Reading a minibinder interface on a Cytophaga thioesterase domain

The binder covers a patch of β-strands and adjoining loops on a thioesterase domain-containing protein from Cytophaga. Valine, leucine, isoleucine and threonine side chains make up much of this surface, with acidic residues and exposed backbone groups around them. An 84-residue minibinder meets the patch with three strands and a loop. Nothing here has been tested at the bench: the structures and all changes in binding are model predictions.

Target sequence: MNPRLTYIQDRIGKVVTDSPSEISNWLQMTPVLAENGKIIVTVPVRADMTNMMKSIHGGIVATILDDLCGTVCLISAEDFFYATVTLNVDYLRPAQIGDVLTCTAEVVRQGKSIINVHATLALPDGKLIARASSNLINTQVKTH

Starting binder: GSDKIKAVYIQVFPSRDKKVALLLFVKLKSGETLPFPFLVERNNLEKVKEALKEIAKEYGLEDYPDFKEKLEKALKRVEKELSN

Backbone model:
């Protein structure tokens, strides 16, 4: 049993505030579904996440996507930490303060050293804010 | 109708483990969005339906023109995915 998967499954429907990753806690994510190879969370767009136009900052969009790409690796792979090698983000639409976004990350290919992940960030109507692809490498640093 | 509701959305995501994520979003005219996420399984489907009915009553969603159709479509998809 993967304890990192169990950790998230125990928190379905609840805002995660007790992750060892401080940036993950700052995002105030609520997991909705977590399984081997796939995770879905919601993330609120807060005022401290926005640029001068009151739209979610592109750096925060990338942070959400990167965090979830890393998380889907941790719940799907061996007991090692993974590090981002590439993160390619297509920015498609803005999101505003008060929106609640859905972030989905899925493993595309799980190799011995590298995992490829695809992720999307969407508005409640399903229109995409952004999509990303990422390669993450096994660091050989154990999670326990 | 509810004079505080701007829009209502429902998202459905199947899983490989005979579960279905159903997310109801109620967007208020204030700009705030209220999410109601559910992880649906065969053994809690009726409880989820009851919860959705209670939310609909609380926020007046039954008066919204497209809500009933959106909910019926979403629940049909949920039931289809759970029957796999």
């Amino acid at each position: 049993m993967n304890p990192r998967l169990t950790y998230i499954q125990d928190r379905i429907g609840k805002v995660v505030t007790d992750s060892p990753s401080e940036i993950s806690n700052w995002l105030q994510m609520t997991p909705v579904l977590a399984e081997n190879g796939k995770i879905i969370v919601t993330v609120p767009v807060r005022a401290d996440m926005t640029n001068m136009m009151k739209s979610i900052h592109g750096g925060i969009v990338a942070t959400i996507l990167d965090d979830l790409c890393g998380t889907v690796c941790l719940i799907s792979a061996e007991d090692f930490f993974y590090a981002t090698v590439t993160l390619n983000v297509d920015y498609l639409r803005p999101a505003q303060i008060g929106d609640v976004l859905t972030c989905t990350a899925e493993v595309v290919r799980q190799g011995k050293s590298i995992i490829n992940v695809h992720a999307t960030l969407a508005l409640p109507d399903g229109k995409l804010i952004a999509r990303a692809s990422s390669n993450l490498i096994n660091t050989q640093v154990k999670t326990h | 109708g509810s004079d505080k509701i701007k829009a209502v959305y429902i998202q459905v995501f199947p899983s490989r483990d005979k579960k279905v994520a159903l997310l109801l979003f109620v967007k208020l005219k204030s700009g705030e969005t209220l999410p109601f996420p559910f992880l649906v399984e065969r053994n809690n489907l009726e409880k989820v339906k009851e919860a959705l009915k209670e939310i609909a009553k609380e926020y007046g969603l039954e008066d919204y023109p497209d809500f009933k159709e959106k909910l019926e479509k979403a629940l049909k998809r949920v039931e289809k995915e759970l029957s796999n």

The binder's first strand presents Y9, Q11, F13 and P14, and leads into a loop containing S15 and R16. Its second strand presents A21, L23, F25 and K27, and its third presents T33, P35, P37 and L39. Every edit is to the binder, and each design is compared with the baseline, the best design up to that point.

T33S, on the third strand, decreases predicted affinity. The threonine pairs backbone to backbone with the target's G98, makes a further hydrogen bond to that glycine's backbone, and packs on target V100. Serine keeps the packing but loses the bonding to G98, and binder Q11 gives up several contacts too. Serine still has a hydroxyl, so the likely difference is threonine's branched shape, which favors a strand conformation and may hold the pairing in place.

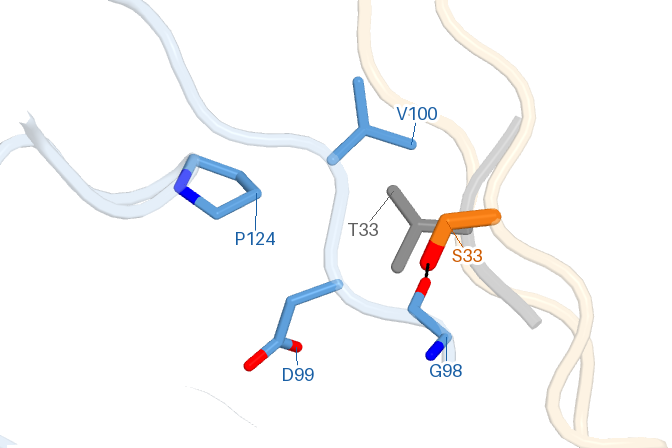
T33S near target G98, D99 and V100, with the old side chain in gray, the new one in orange and target residues in blue. The close-ups each come from a single predicted structure, whose polar contacts are dashed; a bond that most other predictions lack is treated as absent in the text.

P37Y, farther along that strand, increases predicted affinity. Proline touches only the target's V32, whereas tyrosine spreads over target T30, V32 and T42 and hydrogen bonds to T42. An aromatic ring with a hydroxyl is a reasonable match for threonines, which offer both a methyl group and a polar partner. This seems to outweigh the packing lost between binder Q11 and target P124 and between binder L39 and target L33. The design becomes the baseline, and Y37 is carried forward.

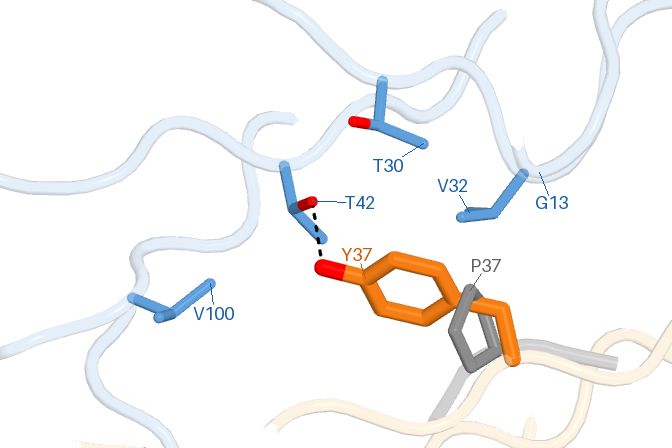
P37Y with target T30, V32 and T42.

With F25Y, on the second strand, the design scores below the baseline. Both rings rest on the target's V100 and P124, and the added hydroxyl bonds to target T102. Meanwhile binder Q11 loses its hydrogen bonds to T102 and to the backbone of target L123. The tyrosine may simply take over a partner that was already satisfied, while paying to remove water from its own hydroxyl.

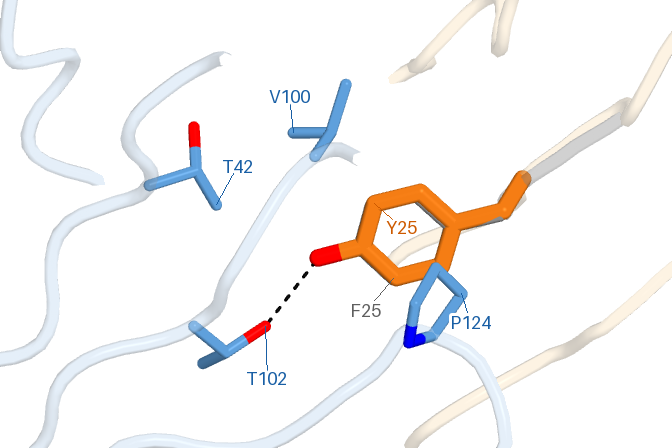
F25Y with target V100, T102 and P124.

Predicted affinity decreases with L23E. The leucine, also on the second strand, packs against target V32. Glutamate instead contacts and hydrogen bonds to target T102, and binder Q11 trades its bonds to T102 and the L123 backbone for one to the backbone of target D125. A charged group among largely nonpolar neighbors is probably a poor exchange for the hydrophobic contact.

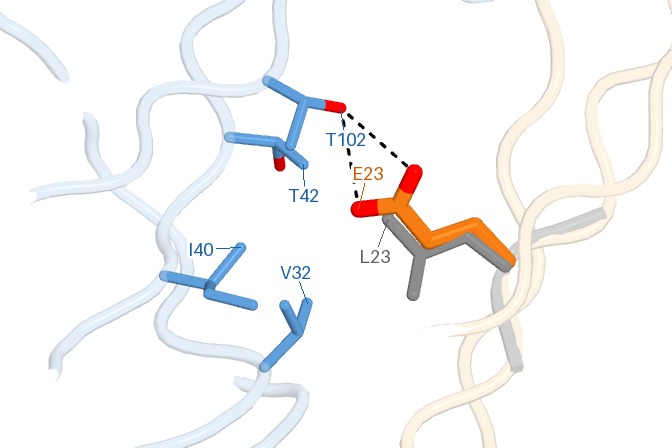
L23E with target V32, I40, T42 and T102.

L39V also scores below the baseline. From the third strand, leucine packs on I12 in a target loop, which valine only grazes. Both side chains are hydrophobic, so the loss plausibly comes down to reach, valine being a carbon shorter.

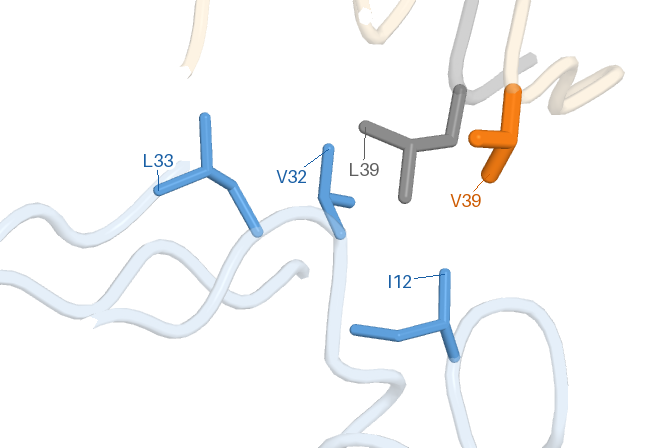
L39V with target I12, V32 and L33.

R16K, in the binder's loop, leaves predicted affinity about the same. Lysine preserves the backbone hydrogen bond to target E35, the packing on that residue and the bond to the backbone of target N36. It lacks the salt bridge that arginine makes with E35 in this comparison, which suggests that the bridge adds little. The baseline keeps arginine.

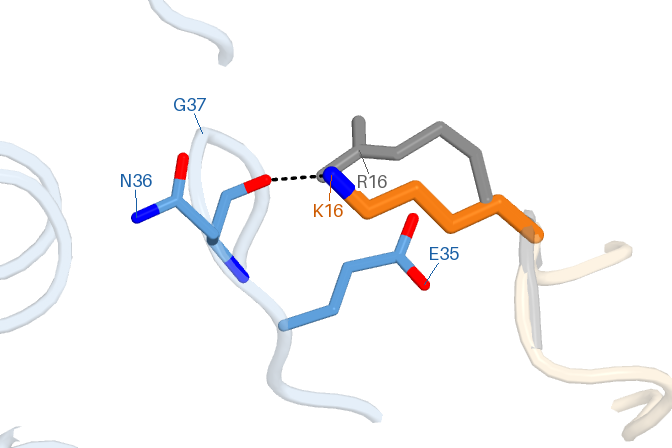
R16K with target E35 and N36.

The E32K design scores level with the baseline. This third-strand position only brushes the target's G98, whichever residue occupies it. Even a charge reversal goes largely unnoticed, presumably because the side chain has no close partner across the interface.

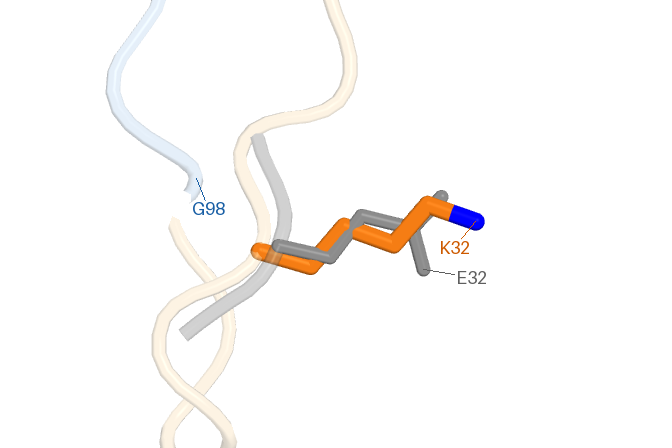
E32K beside target G98.

For E41T, predicted affinity is essentially unchanged. The position lies in a binder loop, and neither glutamate nor threonine makes a lasting contact with the target, so little effect is to be expected.

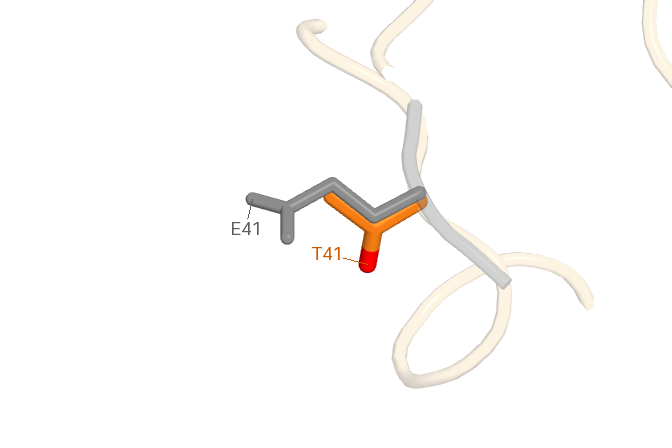
E41T, with no target residue near enough to be drawn.

P35A, on the third strand, scores about even with the baseline. Proline packs on the target's V100, and alanine hardly reaches it, so that contact appears dispensable. Binder Q11 again loses its bonds to target T102 and L123, this time without a penalty. That is a useful caution: the same loss in other designs cannot by itself account for their lower scores.

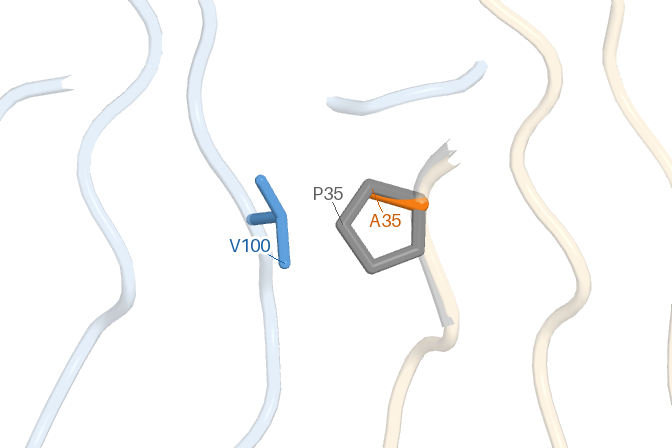
P35A beside target V100.

F25M makes no clear difference to predicted affinity. Methionine covers target V100 and P124 as phenylalanine does, while the surrounding contacts shuffle. Binder F13 and A21 pick up target V32, and binder Y37 reaches target G13. In exchange, binder L23 leaves V32, binder P35 leaves V100, and Q11 loses its bond to the L123 backbone. Taken with F25Y, this suggests that the site wants nonpolar bulk, aromatic or otherwise. The baseline keeps F25.

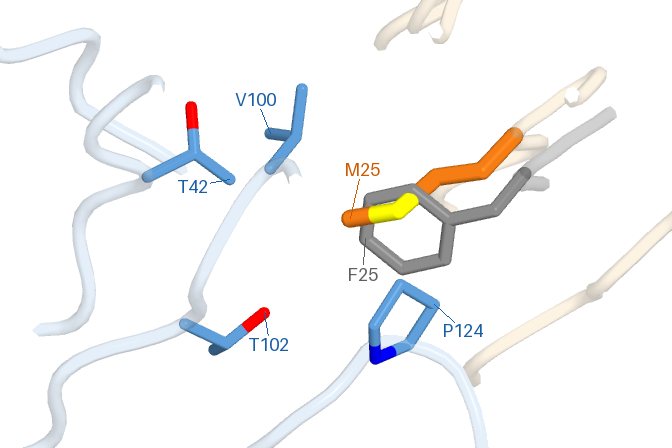
F25M with target V100, T102 and P124.

Y9M, on the first strand, decreases predicted affinity sharply. Tyrosine lies against the target loop formed by P124 and D125, and methionine still touches both. The only contact lost is between binder P35 and target V100, so the contacts do not explain the size of the drop. One possibility is that a flat ring stacks on proline much better than a flexible chain can.

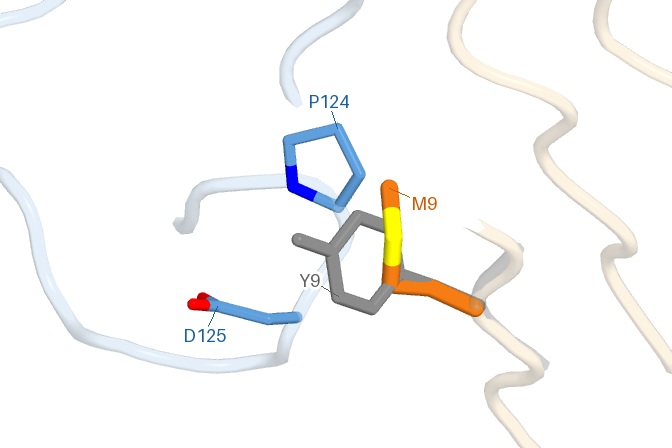
Y9M with target P124 and D125.

The L23F design scores far below the baseline. Where leucine sat against target V32, the model can no longer place the binder reliably, so there are no new contacts to interpret. Phenylalanine is hydrophobic too, which points to its size or rigid shape as the likely difficulty.

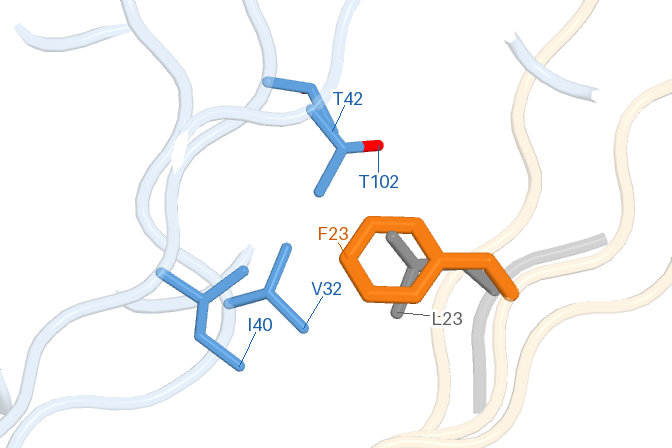
L23F with target V32, I40, T42 and T102.

With Y9T, predicted affinity decreases, though less steeply than with Y9M. Threonine maintains contact with target P124 and D125 and adds a hydrogen bond to the P124 backbone, while binder Q11 loses its bonds to target T102 and L123. The new bond may offer partial compensation. Both replacements touch the same residues as tyrosine and both fall short, consistent with a preference for the broad ring.

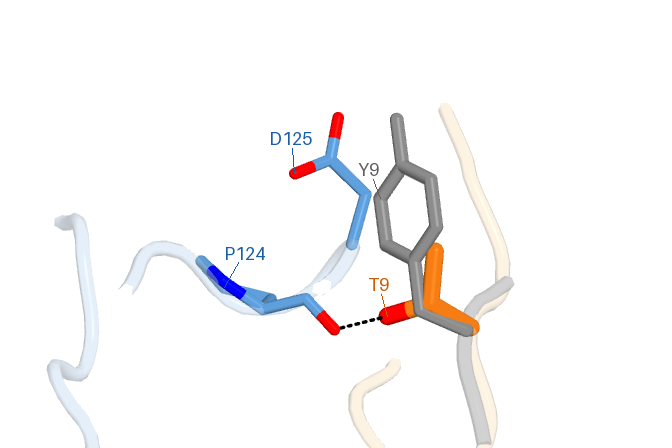
Y9T with target P124 and D125.

S15N, in the binder's loop, scores below the baseline. Serine packs on target L33, and asparagine keeps that contact while extending to target E35. With nothing visibly lost, the contacts give no clear reason. The larger amide may crowd the loop or be partly buried without gaining a hydrogen bond.

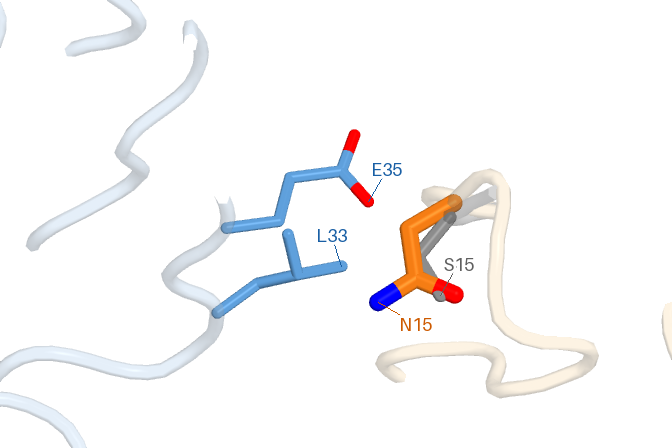
S15N with target L33 and E35.

L23Y produces a large decrease in predicted affinity. As with phenylalanine, the leucine's fit against target V32 gives way to a complex too uncertain to read. With both aromatics and glutamate faring worse, position 23 appears to need a nonpolar side chain of moderate size.

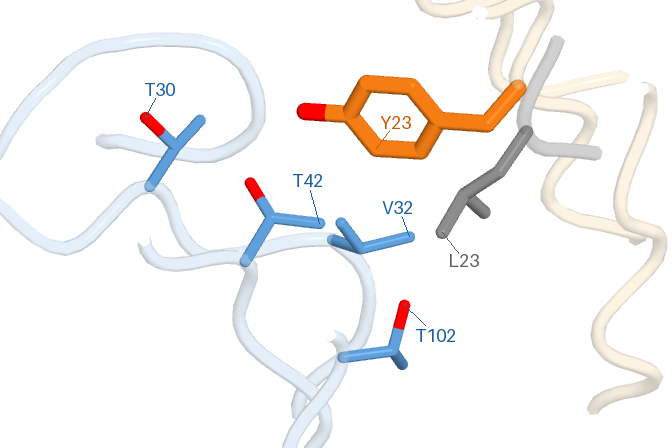
L23Y with target T30, V32, T42 and T102.

T33A scores far below the baseline. Alanine loses threonine's hydrogen bonds to target G98 and makes only glancing contact with G98 and V100. Elsewhere, binder Y37 gains target G13 and binder Q11 loses its bond to the backbone of target L123. Serine, tested on the earlier baseline, at least retained the V100 packing and cost less. Both results fit the idea that threonine's branch and hydroxyl together secure this end of the strand.

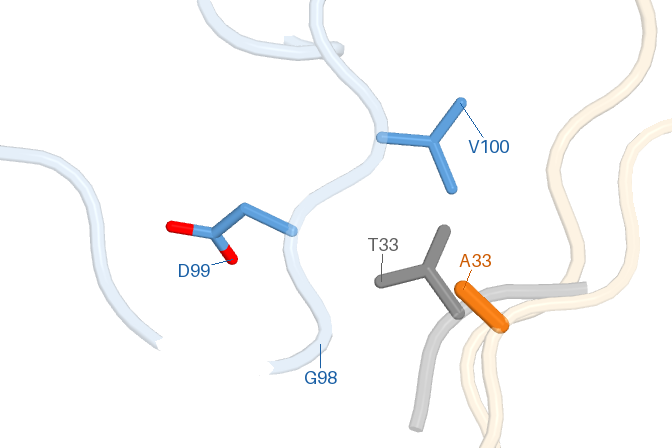
T33A with target G98, D99 and V100.

F13H, on the first strand, increases predicted affinity. Phenylalanine packs on target I40 and T102, while histidine keeps only I40, so the gain is not evident from the contacts. A smaller, more polar ring may sit more comfortably near T102, where binder Q11 hydrogen bonds. The edit is kept, and this design becomes the baseline.

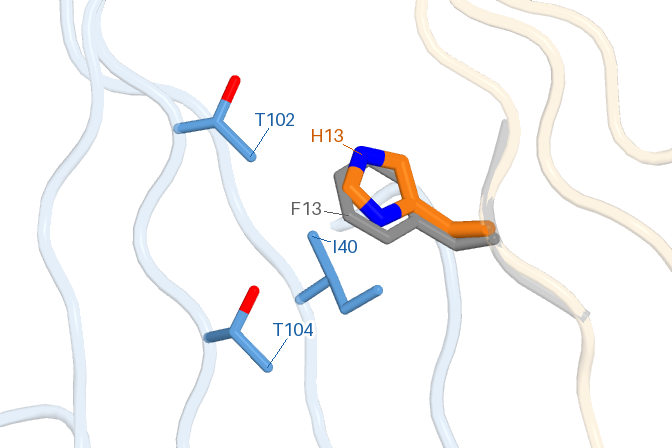
F13H with target I40, T102 and T104.

The best design overall is therefore P37Y+F13H, which scores above the starting binder and has a confidently predicted interface.

Final binder: GSDKIKAVYIQVHPSRDKKVALLLFVKLKSGETLPFYFLVERNNLEKVKEALKEIAKEYGLEDYPDFKEKLEKALKRVEKELSN

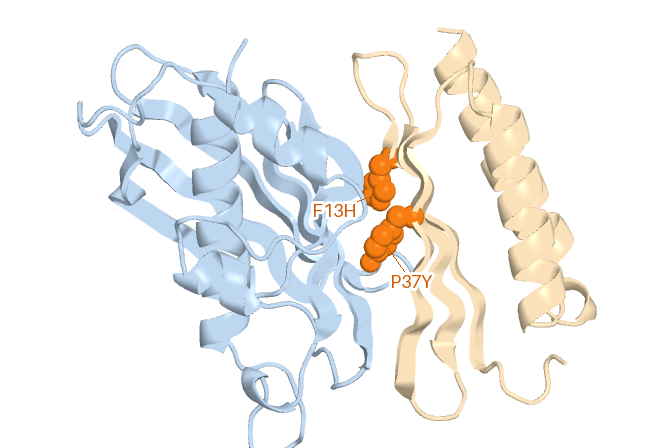
The final complex, with the target in pale blue, the binder in pale orange and the side chains changed by P37Y+F13H as orange spheres.

On this target, the predictions favor a nonpolar center with well-placed polar groups around it. That means leucine at binder position 23 against target V32, phenylalanine or methionine at 25 over target V100 and P124, and leucine's reach at 39 toward target I12. They favor tyrosine at 9 on the target's P124 and D125, tyrosine at 37 across target T30, V32 and T42, and threonine at 33 to pair with target G98. Histidine is preferred to phenylalanine at 13, and serine to asparagine at 15. Binder Q11, P14 and K27 supply hydrogen bonds or a salt bridge, but they were never edited, so their importance is untested.

Binder positions 16, 32, 35 and 41 tolerate the replacements tried. The predictions argue against an aromatic ring or a negative charge at 23, an added hydroxyl at 25, losing the ring at 9, and shortening 33 or 39. An extra hydrogen bond is not enough to justify an edit here, and the models favor keeping the side chain's size and shape matched to the surface beneath it.